# A nanobody against a DUF3820 family protein from Fulvivirga

## The starting design and its pose

The target was a DUF3820 family protein from Fulvivirga, or possibly one domain of it, and the binder was a nanobody (VHH) of 122 residues.

Target sequence: MDGIDMNKARQEMAELLEYRMPFGKYKGTKLMKLPVDYLVWFKQNGFPAGKLGRYLQIVLEFKG

Starting nanobody sequence: QVQLVESGGGVVQAGGSLRLSCAASGSIDKDDLMAWYRQAPGNVRRLVAAIDSSGRDKNYEDSVRGRFTISRDNAENTVSLQMNSLKPEDTAIYYCNVIPSDPRYFGKPQSWGQGTQVTVSS

Structure prediction before any mutation:
């Protein structure tokens, strides 16, 4: 396992905890504060691609 | 329920352009977003771009930023996606839909149209 990947994982987790929703009803709200039913809605209909979608999926796993 | 019909797909060479259109039948809540999604072969559907009712607040996934432009025409009740500098990775079925703002709809599955196929050859 590459030690560089572990440093990247820690950096991404720190970023995730401060990341804010960029659009929609909860624009500006930290992802960790989003309602579970809103996160489930994205799961049912399609998460954003890329970083935001990855973070939303992680948040749903923490809160679900 | 709003019915949505996608059009404008086709086959283009890499570097080419396409403009997708989404016609909505019925009223769209002013607090809702309109959005484009895509589903590549063997993958799940993912959000590509979203736009608010004013047409000013636009959001894009990272891989399309600077190449795709979402726009809406509230008088025509349509949403468009201008796709420039197309890459083979953009090959997918493209769908439009609403992102609801009212929590009463968060637990309900949405209806999806047939979508419009975009194929980008190298």
């Amino acid at each position: 396992m590459d030690g560089i990947d572990m440093n990247k994982a820690r950096q991404e987790m720190a970023e995730l905890l401060e990341y804010r929703m960029p659009f929609g009803k909860y624009k500006g709200t930290k992802l960790m504060k989003l309602p579970v039913d809103y996160l489930v809605w994205f799961k049912q209909n399609g998460f954003p691609a890329g970083k935001l979608g990855r973070y939303l999926q992680i948040v749903l796993e923490f809160k679900g | 329920q709003v019915q949505l019909v996608e059009s404008g797909g086709g086959v283009v060479q890499a570097g080419g352009s396409l403009r997708l259109s989404c016609a909505a039948s019925g009223s769209i809540d002013k607090d809702d977003l309109m959005a484009w999604y895509r589903q590549a072969p063997g993958n799940v559907r993912r959000l590509v771009a979203a736009i608010d009712s004013s047409g000013r607040d636009k959001n894009y996934e990272d891989s399309v930023r600077g190449r795709f432009t979402i726009s809406r025409d509230n008088a025509e009740n349509t949403v468009s996606l201008q796709m420039n500098s197309l890459k083979p990775e953009d090959t997918a079925i493209y769908y439009c839909n609403v992102i609801p703002s009212d929590p009463r709809y968060f637990g309900k599955p949405q209806s999806w149209g047939q979508g419009t196929q975009v194929t980008v050859s190298s």

All structures and outcomes described here were computed, and no binding was measured. Residues are numbered sequentially along each chain, not by an antibody numbering scheme.

The nanobody met the target with both its loops and its framework. From CDR1 and CDR2, Leu33 and Asn59 lay against the target loop at Pro22 to Gly24, and Asp57 formed a salt bridge with target Lys27. In CDR3, Ile99, Pro100 and Gln110 gathered around Trp41 of a target helix. Binder Pro103 rested on target Lys25, and binder Phe106 on target Tyr26, Asp37 and Tyr38.

The framework covered the target stretch from Asn45 to Ala49 through Tyr37, Arg45, Arg46, Leu47, Glu61 and Trp112. Binder Leu47 made backbone hydrogen bonds with target Phe47 and Ala49, and also touched target Phe23 and Pro48.

Each variant carried one substitution in the nanobody and was compared with the parent, meaning the best design up to that point.

## The middle of CDR3

Changing Ser101 to Tyr gave a variant far inferior to the parent by the score. The serine had only grazed target Lys25, whereas the tyrosine lay against both Gly24 and Lys25. Across the interface, binder Arg45 lost its hydrogen bond to the backbone of target Asn45. The ring may have been too bulky to fit without shifting the nanobody, and the starting design was retained.

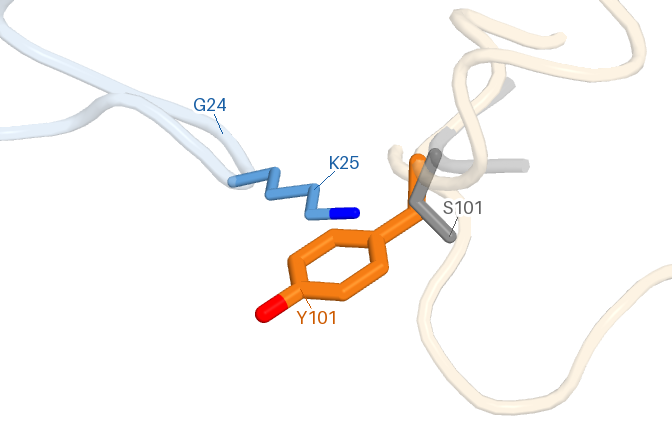
Ser101 to Tyr beside target Gly24 and Lys25, with the old side chain in gray, the new one in orange and target residues in blue. Throughout, dashed lines are the polar contacts of just the one model drawn; a bond that most other predictions lack is treated as absent in the text.

Tyr105 to Pro also proved far inferior. The tyrosine had made only marginal contact with target Trp41, yet the proline variant could not be placed on the target with confidence. Proline restricts the backbone and lacks an amide hydrogen, so it may have disturbed the shape of CDR3.

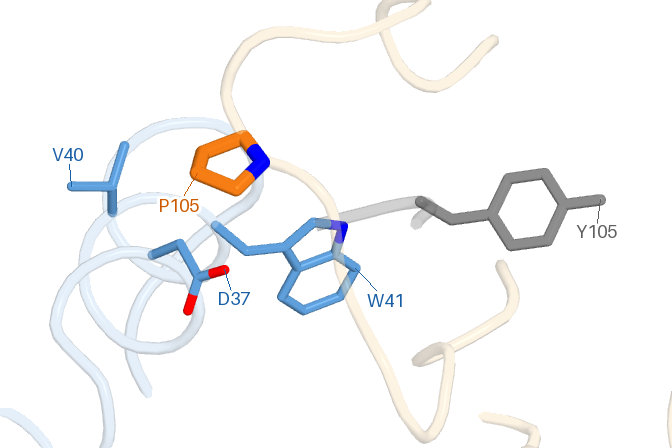
Tyr105 to Pro, with the variant laid onto the earlier design's pose, near target Asp37, Val40 and Trp41.

With Phe106 to Trp, the variant was superior by the score and became the parent. The tryptophan kept the phenylalanine's contacts with target Tyr26, Asp37 and Tyr38, and extended to Lys25, Pro35 and Trp41. Binder Ser101 gained a backbone hydrogen bond to target Lys25, and binder Asp57 settled against target Lys27, although binder Pro103 left Lys25. The larger indole ring probably filled more of the aromatic-lined space between the target's loop and helix.

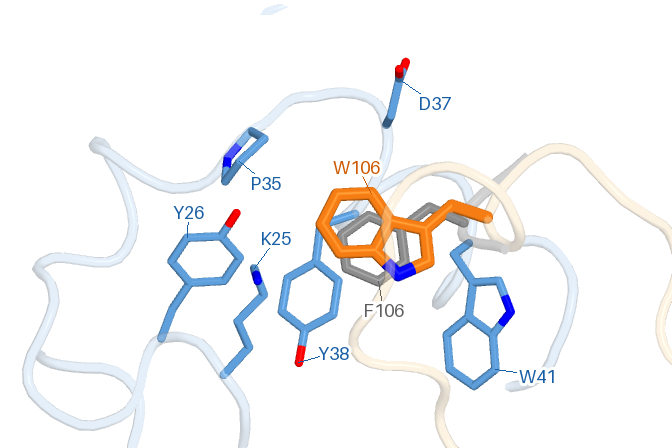
Phe106 to Trp among target Lys25, Tyr26, Pro35, Asp37, Tyr38 and Trp41.

## The CDR3 stem and target Trp41

Ile99 to Trp was far inferior to the new parent. Isoleucine had rested on target Trp41, and with tryptophan no reliable pose emerged. This position faced a cluster of target aromatic residues, which probably left too little room for another large ring.

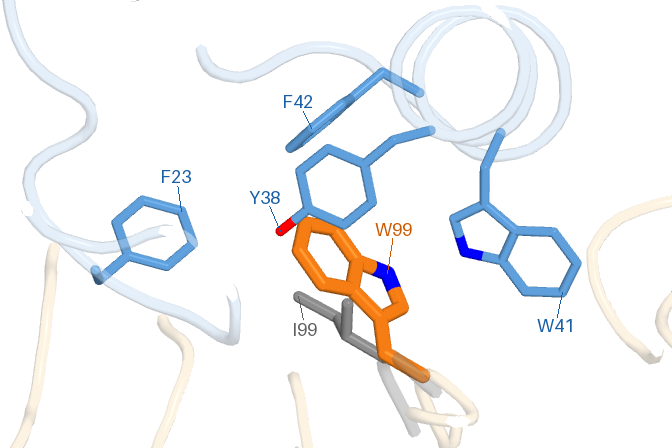
Ile99 to Trp near target Phe23, Tyr38, Trp41 and Phe42.

At the next position, Pro100 to Phe was far inferior by the score. Proline had sat against target Trp41, but phenylalanine only brushed Trp41 and Tyr38. Binder Gln110 lost a hydrogen bond to target Trp41, and binder Trp106 and Asp57 lost their packing against target Pro35 and Lys27, respectively. The compact proline ring may have both fitted the target surface and held the loop in shape.

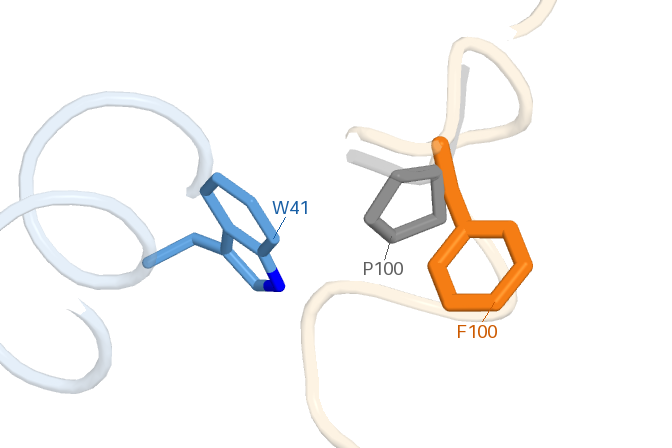
Pro100 to Phe beside target Trp41.

Substituting Ile99 to Asp produced a far inferior variant. In place of the isoleucine's contact with target Trp41, the prediction offered no dependable arrangement of the complex. Burying a carboxylate among aromatic side chains would cost it its hydration with little in return, which likely made this site unsuitable for an acid.

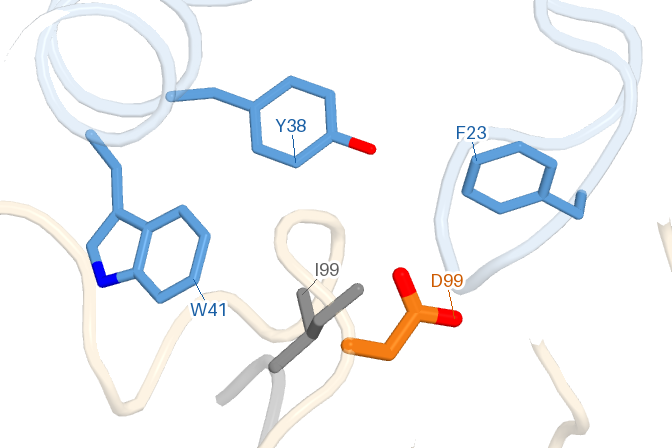
Ile99 to Asp near target Phe23, Tyr38 and Trp41.

Val98 to Tyr left the score about level, and the parent was kept. Both residues were at the very edge of contact with target Trp41, and the only loss was the packing of binder Ser101 on target Lys25. The side chain probably pointed away from the interface, where added bulk mattered little.

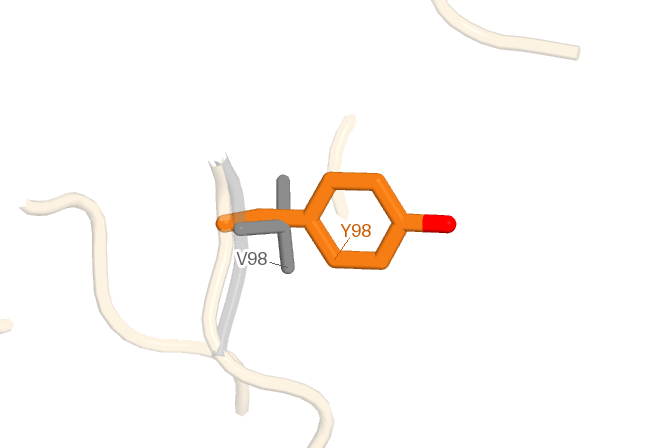
Val98 to Tyr, with no target residue close enough to be drawn.

The variant with Ile99 to Tyr was far inferior. As with tryptophan, the snug contact with target Trp41 gave way to an uncertain pose. The result supported the inference that this site could not accommodate an aromatic ring, however aromatic its surroundings.

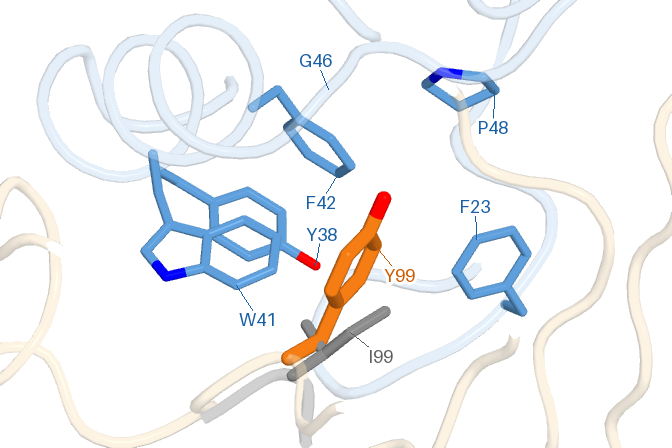
Ile99 to Tyr near target Phe23, Tyr38, Trp41, Phe42, Gly46 and Pro48.

## The surface around target Phe23

In CDR2, Asn59 to Asp was far inferior by the score. Aspartate lay on target Pro22 and Phe23 just as asparagine had, so the contacts did not explain the decline. One possibility is that a negative charge was poorly tolerated against these nonpolar rings, where a neutral amide of similar shape had fitted.

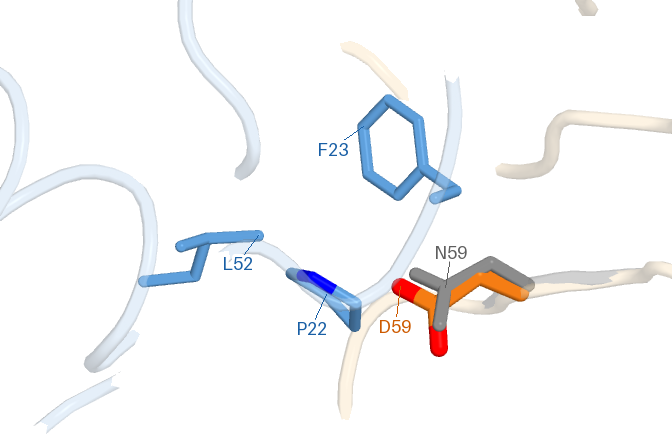
Asn59 to Asp near target Pro22, Phe23 and Leu52.

Back in CDR3, Ile99 to Val was comparable to the parent and was not carried forward. Valine preserved the contact with target Trp41, though binder Leu47 slipped off target Pro48. Like isoleucine, valine is hydrophobic and branches at the beta carbon, and that shared shape apparently sufficed.

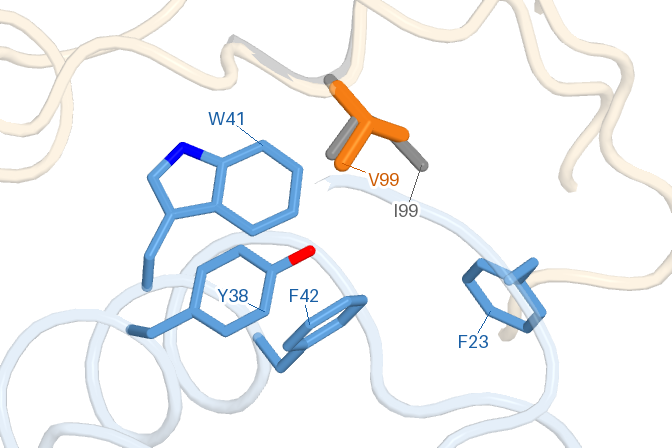
Ile99 to Val near target Phe23, Tyr38, Trp41 and Phe42.

By the score, Ile99 to Leu was inferior. Leucine kept target Trp41 and also reached Phe23. However, binder Ser101 lost both its backbone hydrogen bond and its packing with target Lys25, and binder Trp106 came away from target Pro35. Leucine has the same volume as isoleucine but branches farther out, which suggested that shape mattered here as well as hydrophobicity.

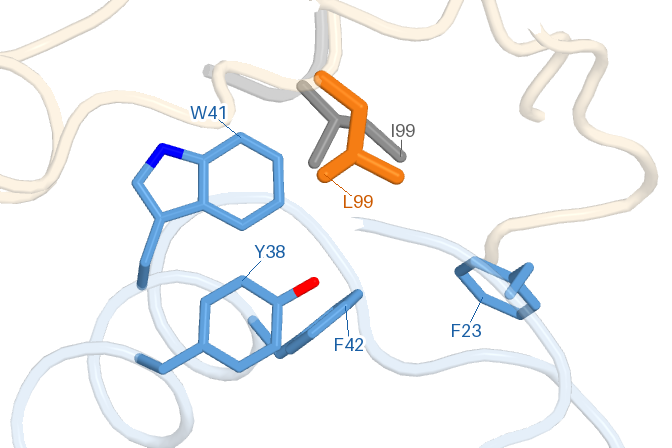
Ile99 to Leu near target Phe23, Tyr38, Trp41 and Phe42.

## The loops around target Lys25 and Lys27

Tyr105 to Lys was superior by the score, and this variant, which retained Trp106, became the parent. The tyrosine had scarcely reached target Trp41, and the lysine made no persistent contact with the target. Binder Pro103 returned to target Lys25, while binder Ser101 gave up its hydrogen bond and packing there, and binder Asp57 lost its packing on target Lys27 but kept the salt bridge.

These changes did not clearly account for the gain. A flexible, charged side chain may have suited a largely exposed position, without constraining the backbone as proline would.

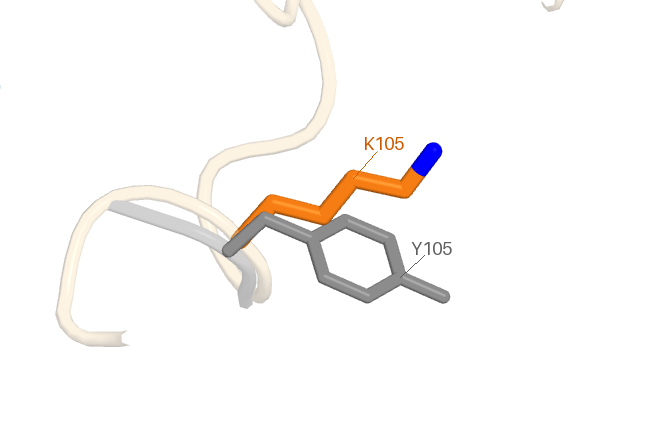
Tyr105 to Lys, with no target residue close enough to be drawn.

Ser101 to Asn made no appreciable difference, so the parent stood. Asparagine lay more fully against target Lys25 than serine had, but binder Trp106 lost target Pro35 and binder Gln110 lost its hydrogen bond to target Trp41. A small, neutral polar residue seemed acceptable here, with the added contact perhaps offset by those losses.

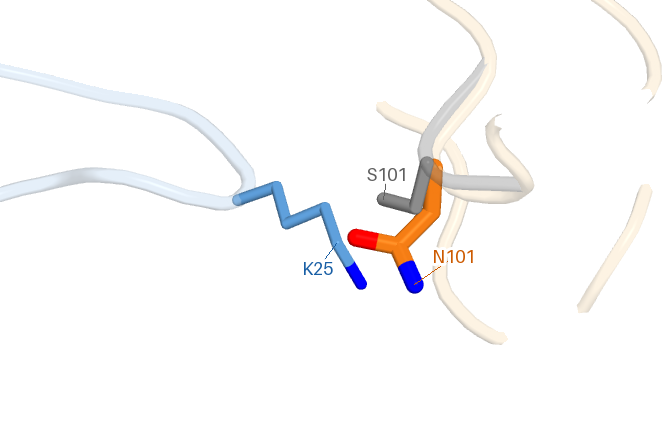
Ser101 to Asn beside target Lys25.

The score was likewise essentially unchanged by Asp57 to Glu, which was not adopted. Both acids formed the salt bridge with target Lys27. The long, flexible lysine could presumably adjust to a partner longer by one methylene group.

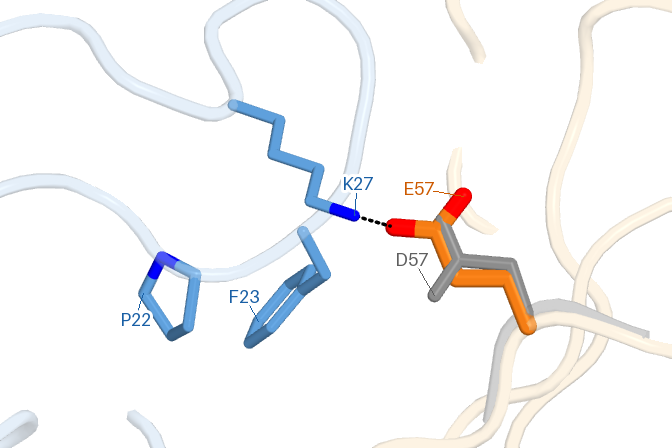
Asp57 to Glu near target Pro22, Phe23 and Lys27.

Ser101 to Lys yielded a far inferior variant. Where serine had sat at the fringe of target Lys25, lysine left the whole pose in doubt. Its length may have crowded the site, as suspected for tyrosine, and its positive charge may also have been repelled by the target's lysine.

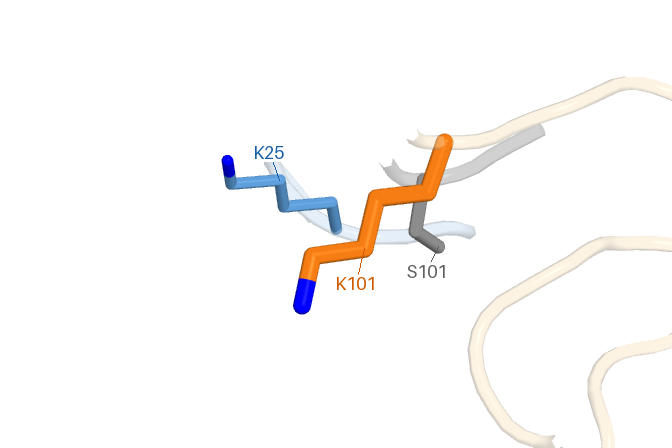
Ser101 to Lys beside target Lys25.

Pro100 to Phe, now made in the parent carrying Lys105, was inferior, though less severely than before. The proline's close contact with target Trp41 again became a glancing one with Tyr38 and Trp41. Once more, binder Trp106 lost target Pro35 and binder Gln110 lost its hydrogen bond to target Trp41. The same losses in both backgrounds suggested that the proline helped position the rest of CDR3.

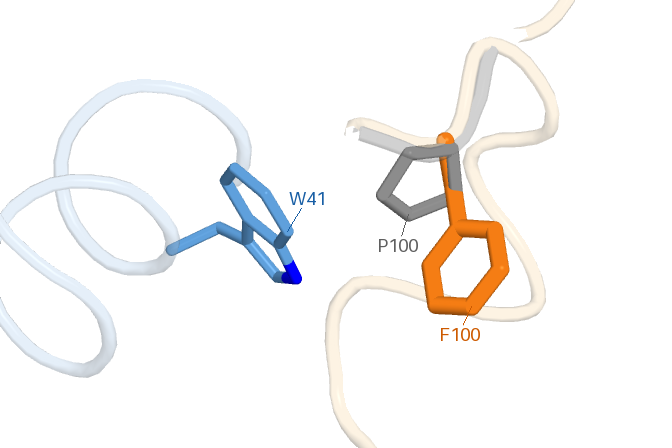
Pro100 to Phe in the Lys105 background, beside target Trp41.

Replacing the acid in CDR2, Asp57 to Tyr, gave a variant far inferior by the score. Tyrosine hydrogen-bonded to the backbone of target Pro22 and Phe23 and lay against Phe23 and Lys27. The salt bridge was gone, however, and binder Pro103 lost target Lys25. Since glutamate had been tolerated, the charge pairing was probably worth more than these new contacts.

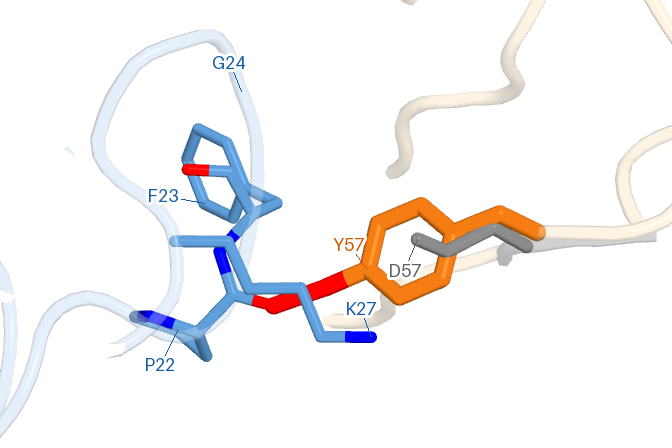
Asp57 to Tyr near target Pro22, Phe23, Gly24 and Lys27.

Asn59 to Gly was also far inferior. Without a side chain, the position lost target Pro22 and only skimmed Phe23. Binder Ala50 and Asp57 closed in on target Phe23, and Asp57 hydrogen-bonded to the backbone of target Gly24. Meanwhile, binder Tyr37 lost target Gly46, binder Leu47 lost its backbone bond to target Ala49, and binder Pro103 lost target Lys25. The nanobody may have tilted into the vacated space at the expense of its framework contacts.

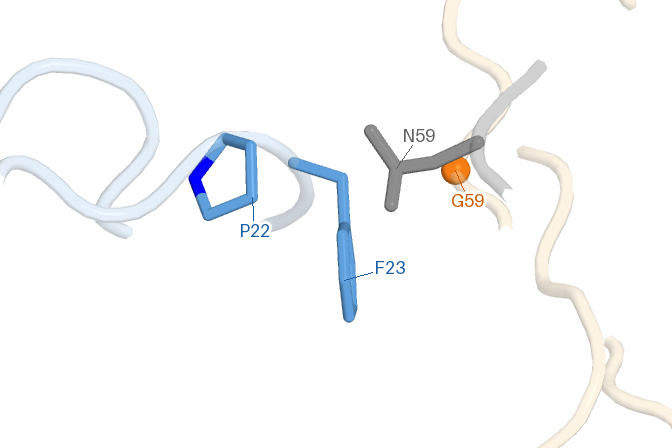
Asn59 to Gly near target Pro22 and Phe23.

Ser101 to Gly came out inferior to the parent. Glycine, like serine, was barely within reach of target Lys25, so the contacts offered no explanation. Added backbone flexibility or loss of the hydroxyl may have loosened the loop, consistent with a preference for a small polar side chain.

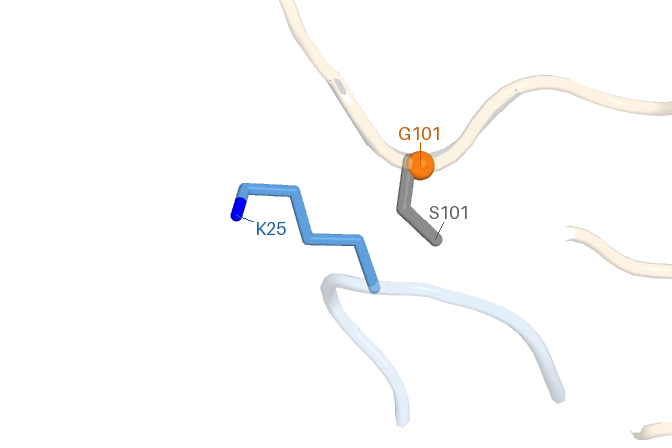
Ser101 to Gly beside target Lys25.

## What the target wants from a binder

The best design combined Phe106 to Trp with Tyr105 to Lys. It was far superior to the starting design by the score, and its interface was predicted with confidence.

Final nanobody sequence: QVQLVESGGGVVQAGGSLRLSCAASGSIDKDDLMAWYRQAPGNVRRLVAAIDSSGRDKNYEDSVRGRFTISRDNAENTVSLQMNSLKPEDTAIYYCNVIPSDPRKWGKPQSWGQGTQVTVSS

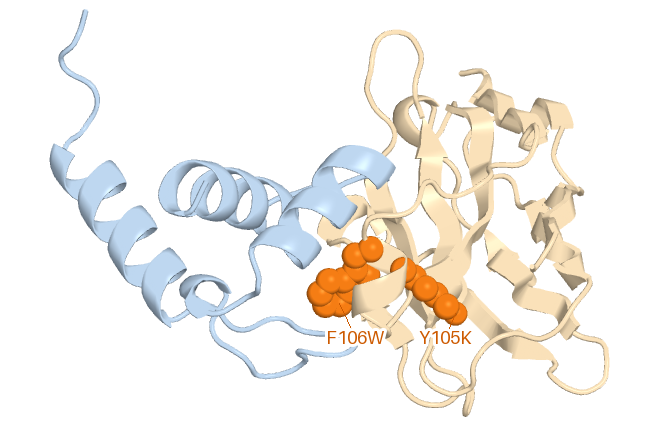
The whole final complex, with the target in pale blue, the binder in pale orange and the substituted side chains at positions 105 and 106 as orange spheres.

The predictions favored a large aromatic residue at binder position 106, where tryptophan spanned the target's loop and helix from Lys25 and Tyr26 to Tyr38 and Trp41. Against target Trp41, they favored a beta-branched hydrophobic residue, Ile or Val, at binder position 99, followed by proline at 100. Leucine at 99 was inferior, and aromatic rings or aspartate there removed any confident pose.

In CDR2, the predictions favored an acid of either length at position 57, paired with target Lys27. At binder position 59, the neutral asparagine covering target Pro22 and Phe23 was preferred to both aspartate and glycine. Toward the edge of the interface, binder position 101 was best served by Ser or Asn, rather than Tyr, Lys or Gly. Position 105 favored lysine and did not tolerate proline, while position 98 accepted tyrosine without benefit.

The framework contacts with target Asn45 to Ala49, including the backbone bonds of binder Leu47, persisted in the final design, although those binder residues were never substituted. Overall, the predictions favored added bulk only where there appeared to be room for it. New contacts at positions 57, 99 and 101 brought no advantage when existing ones were lost in exchange.